The target was a bacterial DUF4365 domain-containing protein.

Target sequence: MLFIKMGIKEVHKWEQTVVKILNIDGWDLEWSGGSYEHFDARGLTPKNNKCVIEMKFRHTYYETKMLEKLKYDKLMLINEDVHKLYLVFDPKAMYIFWLNNLDLPSLEKMNCPDTTLWTKKKKQKEVYLLEESQASYINNESGFDRCL

Starting minibinder: MSKFAKLILKLAQNIYGDPEKFIKDVEEFMKKNGIKGAGSDDVEGLSSEELPDVLLAFLDEIQ

Co-folded model of the target and the binder:
Amino acid sequence: MLFIKMGIKEVHKWEQTVVKILNIDGWDLEWSGGSYEHFDARGLTPKNNKCVIEMKFRHTYYETKMLEKLKYDKLMLINEDVHKLYLVFDPKAMYIFWLNNLDLPSLEKMNCPDTTLWTKKKKQKEVYLLEESQASYINNESGFDRCL
Amino acid sequence: MSKFAKLILKLAQNIYGDPEKFIKDVEEFMKKNGIKGAGSDDVEGLSSEELPDVLLAFLDEIQ
Repeated sequence: MLFIKMGIKEVHKWEQTVVKILNIDGWDLEWSGGSYEHFDARGLTPKNNKCVIEMKFRHTYYETKMLEKLKYDKLMLINEDVHKLYLVFDPKAMYIFWLNNLDLPSLEKMNCPDTTLWTKKKKQKEVYLLEESQASYINNESGFDRCL
Repeated sequence: MSKFAKLILKLAQNIYGDPEKFIKDVEEFMKKNGIKGAGSDDVEGLSSEELPDVLLAFLDEIQ
């Protein structure tokens, strides 16, 4: 019997996998990527801080990590006491950006592929290009006990 | 398997505490449940599309 045949979008499967992995490491998260929420998971950090998590999976390494202004703005509407964490996975590492306390770089306009199914035209998006040094934690080391 | 998928697998191994044991436990889980990738019986032979399904099932079992 094929256990793997589920019709679930691959990105959603990776998000759920990451949630399970983090929960082994003391996080208390629930996946929410199938909801109307503007984030992929919510719950508690290992230090019992409320958090919401947005995840981005990239197949290519870029020195800066792009965050769309629309996504940032929607996350920051969430109560101040909730940590807003932007998790990026690329071929080099996992990066955690703690958005609540991050000095944003200048806003850029970039021509990006439109993510809708109806068009192949590139769409200009407003983005922040986050430097790796702005990450609160980078997974080039074992453990996640330094995440907020 | 893509490089980012390998990173996530390595992350899981490190969190488990014994990376080699993690791989063996996942492969034993695959055997018990008759799970095979597209021509491989081991974790390293799984495609990037197959790996999250296998990891999810295994992680659900041990939690």

All structures and effects on binding were computed with a model rather than measured.

For the binder's P52Y variant, predicted binding to the target deteriorated. P52, in helix 3, had rested against target K13 and W14. With tyrosine the binder could not be placed reliably, perhaps because the ring fitted poorly against the target helix. The starting design remained the reference.

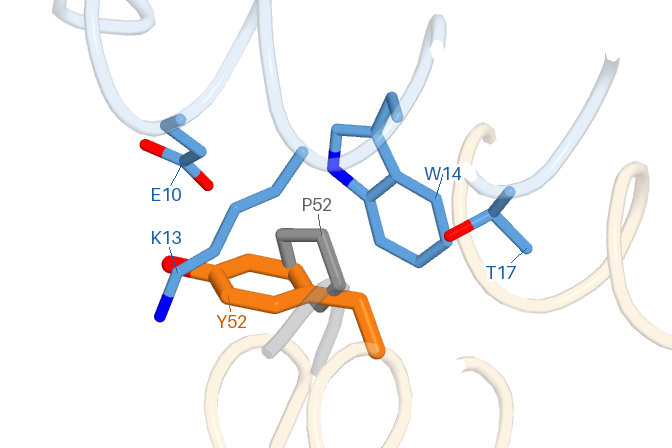
P52Y beside target K13, W14 and T17, with the old side chain gray, the new one orange and target residues blue. In every panel, a dashed line is a polar contact in that particular model; a bond that most other predictions lack is treated as absent in the text.

Following L55Q, the binder was expected to bind far more weakly. The helix 3 leucine had contacted target T17, and the variant gave no dependable complex. Burying a polar amide without hydrogen-bond partners is costly, which may explain the loss.

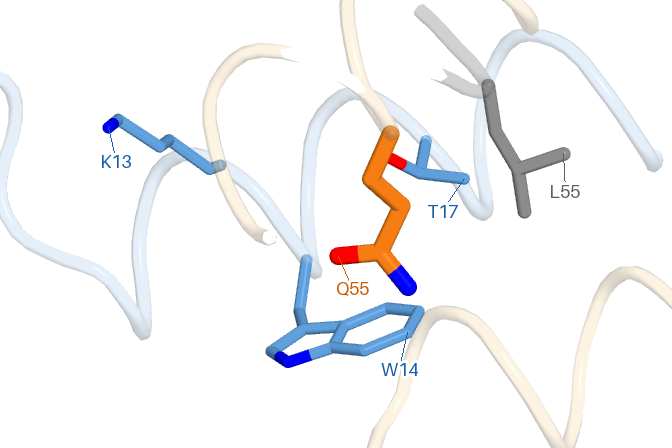
L55Q laid onto the reference pose, near target K13, W14 and T17.

According to the model, A57G likely had little effect on binding. Neither residue at this helix 3 position made steady contact with the target, and the reference kept its alanine.

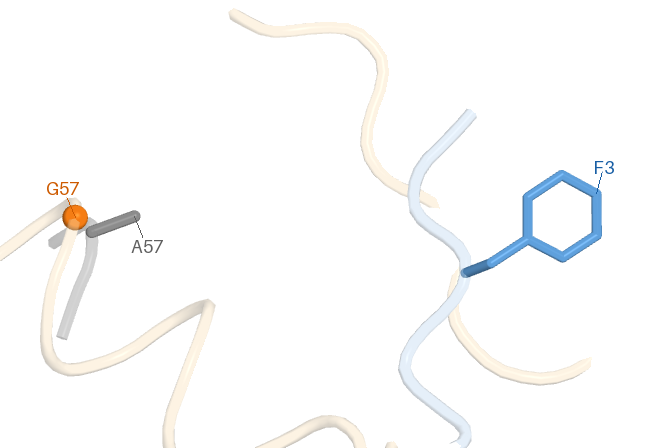
A57G shown with target F3.

For the F4I variant, predicted binding improved greatly. In helix 1, phenylalanine had touched target W14, F57 and H59, whereas isoleucine lay against F57, R58 and H59. The smaller, branched side chain may have fitted this strand and loop more closely. This variant became the reference.

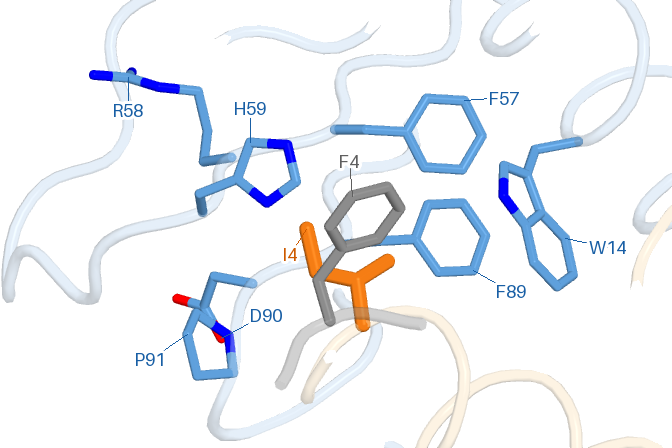
F4I among target W14, F57, R58 and H59.

With A12W, S48R and L59Y together, the binder was expected to bind much more weakly. A12 had contacted target I21, L59 had met K20, and S48 had grazed E10 and W14. No reliable pose emerged. All three side chains grew, suggesting crowding, but none could be singled out.

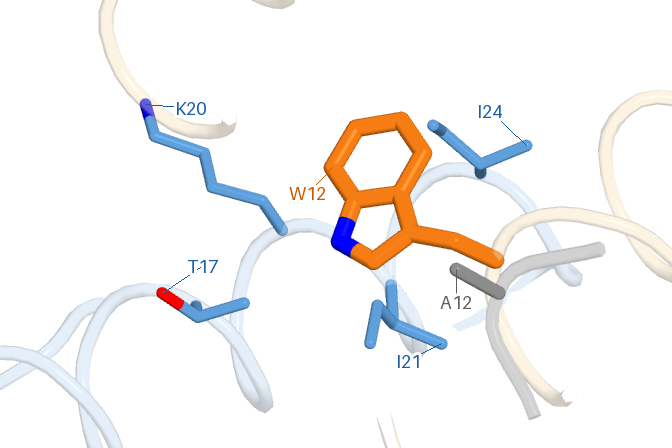
A12W near target T17, K20, I21 and I24.

The model indicated that K10Y, L11F and Q63E sharply diminished binding. Yet Y10 met target N140 and hydrogen-bonded to the E141 backbone, F11 added target L22 and N139 to leucine's I21 and M94, and E63 formed a salt bridge with target K20. These richer contacts did not explain the decline.

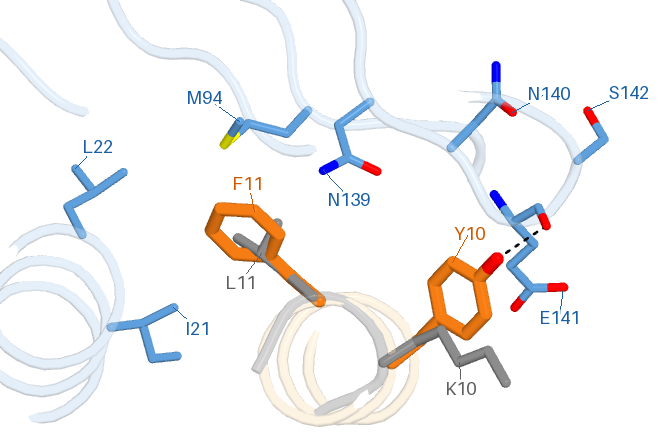
L11F and K10Y with target I21, L22, M94, N140 and E141.

For the L7I variant, computed binding improved. In helix 1, leucine had touched target A93 and N140, while isoleucine lay along P91, K92, A93 and M94 and reached E141. Binder I8 and I15 also gained target V18 and L22, and binder N14 hydrogen-bonded to target N139. Branching nearer the backbone may have seated the whole helix better. L7I joined F4I in the reference.

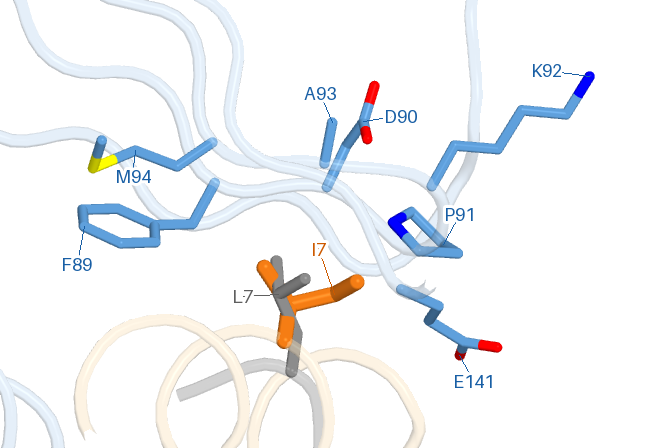
L7I beside target P91, K92, A93, M94 and E141.

After S48V, the binder was predicted to bind more weakly. The helix 3 serine had brushed target E10 and W14, and valine brushed only W14. It apparently sacrificed a polar hydroxyl without gaining useful packing.

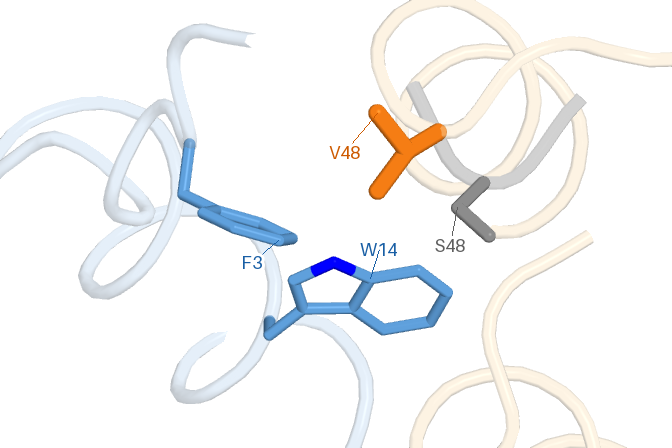
S48V with target F3 and W14.

In the model, S2F, A5Y and Q13E greatly diminished binding. Binder positions 2 and 13 had no steady target contact before or after, and Y5 lay against target W14 as alanine had. The contacts left the cause open.

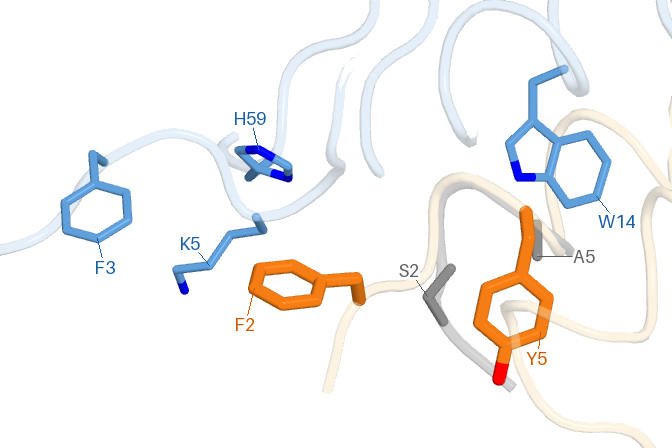
A5Y and S2F near target F3, K5, W14 and H59.

For the A12L variant, predicted binding deteriorated badly. This helix 1 position still touched target I21, and binder L55 gained W14, but binder I8, I15 and L59 lost target V18, L22 and I24, respectively. The larger side chain may have acted as a wedge between the helices.

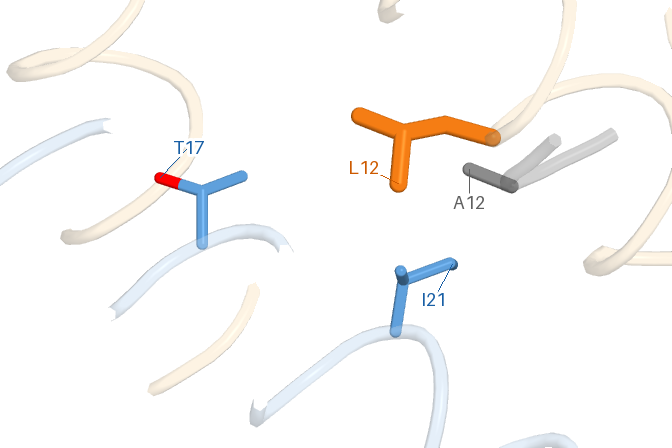
A12L beside target T17 and I21.

Following A12I, the binder was expected to bind far more weakly. Again the contact with target I21 persisted and L55 gained W14, while binder I7, I8 and I15 lost target K92, V18 and L22. Similar results from two differently branched side chains suggested that size was the problem, and A12 stayed.

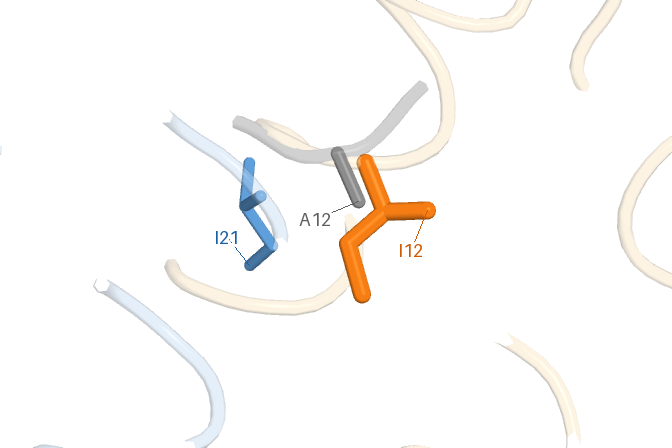
A12I beside target I21.

According to the model, K6R, L11I and L55F likely diminished binding a great deal. Position 6 stayed off the interface, I11 lost target I21, and F55 added target W14 to T17. Binder contacts with target V18, L22 and I24 also disappeared, so looser packing along that helix was a plausible cause.

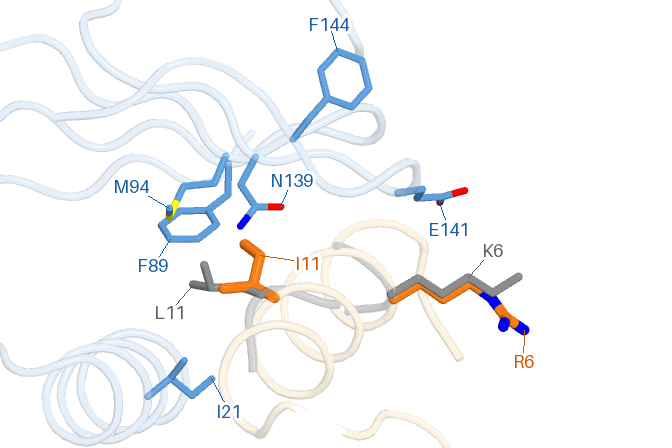
L11I and K6R with target I21, M94, N139 and E141.

For the Q63Y variant, computed binding declined. The terminal glutamine had skimmed target K20 and I24. Tyrosine settled against I24, but binder L11 lost target N139 and I15 lost L22, losses that may have outweighed the local gain.

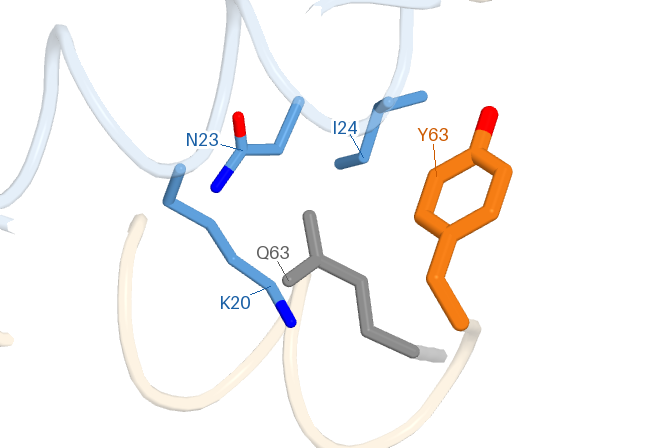
Q63Y near target K20, N23 and I24.

With A5D, L11A and L55F, the binder was predicted to bind much more weakly. D5 hydrogen-bonded to target W14 but brought a negative charge near target E10. A11 lost target I21 and scarcely reached M94 and N139, while F55 again added W14. Repulsion, a hydrophobic gap or the ring at 55 could each have contributed.

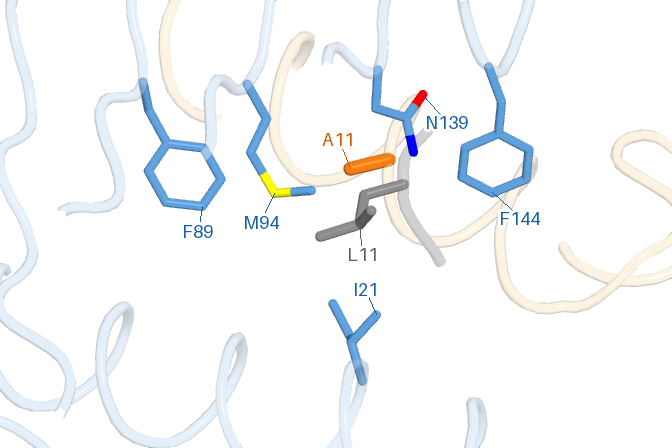
L11A among target I21, F89, M94 and N139.

The model suggested that S2D left binding about the same. Serine had made no steady contact, and aspartate only grazed target H59. Binder I4 gained target F89 and D90 without evident benefit, and the mutation was not kept.

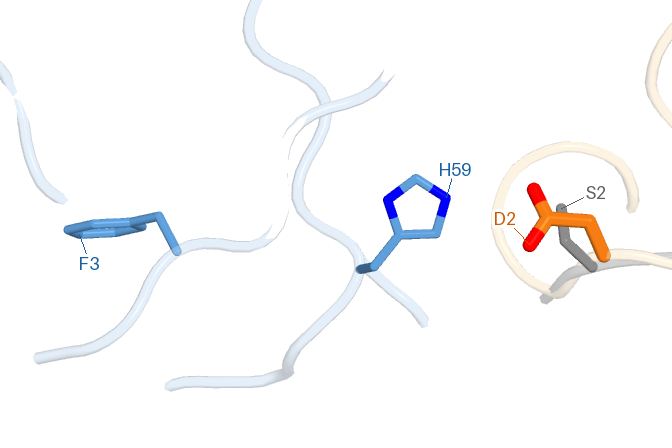
S2D with target F3 and H59.

For the variant carrying K3I, I7V and D60W, predicted binding fell steeply. I3 still touched target P91, but the shorter V7 lost target K92, M94 and E141. W60 lay against target K20 without aspartate's salt bridge. Either loss might have mattered.

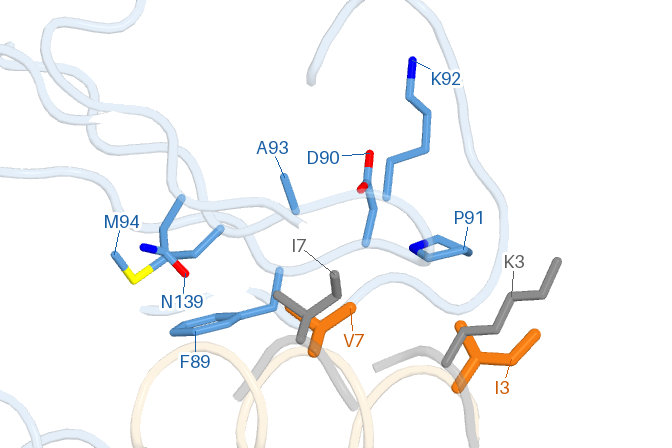
I7V and K3I beside target P91, K92, A93 and M94.

Following N14A, L55Y and Q63R, the binder was expected to bind far more weakly. No trustworthy complex was obtained. Alanine could not supply N14's hydrogen bond to target N139, tyrosine added bulk where L55 had met target T17, and arginine put a positive charge where Q63 had skimmed target K20. Their effects could not be separated.

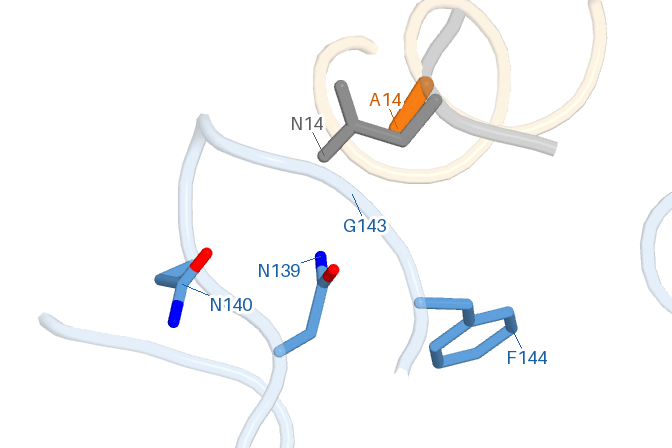
N14A near target N139, N140 and F144.

According to the model, L11F, S48D and P52L likely enhanced binding. F11 kept target I21 and M94 and exchanged N139 for L22. D48 met target W14 more fully than serine had, and L52 added target T17 to proline's K13 and W14. Binder E49 gained a salt bridge with target K13, although binder I8, I15 and L51 lost some packing. All three mutations were kept, with the credit shared. L11F had also appeared in a much poorer variant, so accompanying changes evidently mattered.

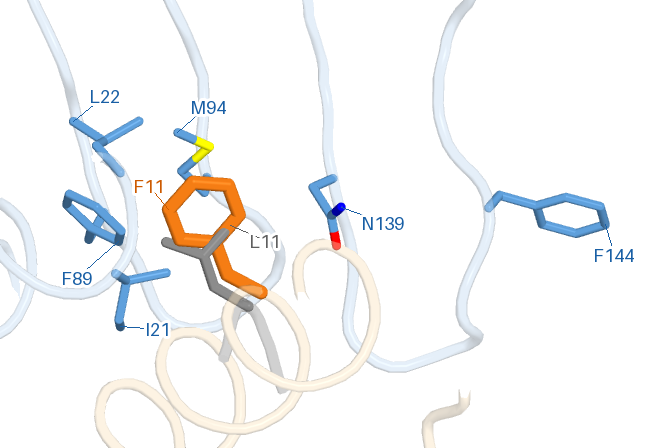
L11F among target I21, L22, M94 and N139.

This last variant, carrying F4I, L7I, L11F, S48D and P52L, was the best overall and was predicted to bind far better than the start.

Final minibinder: MSKIAKIILKFAQNIYGDPEKFIKDVEEFMKKNGIKGAGSDDVEGLSDEELLDVLLAFLDEIQ

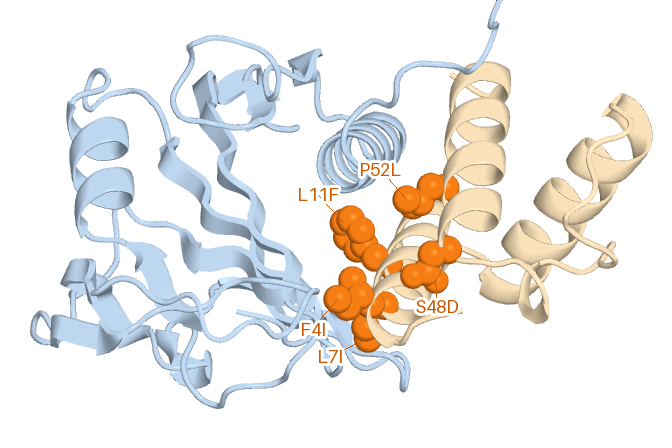
The final complex, with the target pale blue, the binder pale orange and side chains changed from the start as orange spheres.

The predictions favored closely fitted hydrophobic side chains on two binder helices. In helix 1, isoleucine at 4 faced target W14, H59 and D90, and isoleucine at 7 covered P91 through M94; each was supported by a single mutation. Binder I8 met target W14, F57 and F89, while a large hydrophobe at 11, alanine at 12 and I15 gathered around target I21. In helix 3, leucines at 52, 55, 56 and 59 lined the target helix from K13 to I24, with D48 against W14. Polar contacts bordered this core: binder E49 and D53 paired with target K13, D60 paired with K20, and N14 hydrogen-bonded to N139.

The predictions disfavored larger side chains at binder position 12, glutamine at 55, valine at 48, and tyrosine at 52 or 63. Aromatics at 55, shorter residues at 7 or 11, and loss of the acid at 60 also fared poorly, though only in combinations. Extra local contacts were no guarantee of better predicted binding, especially when packing elsewhere was lost.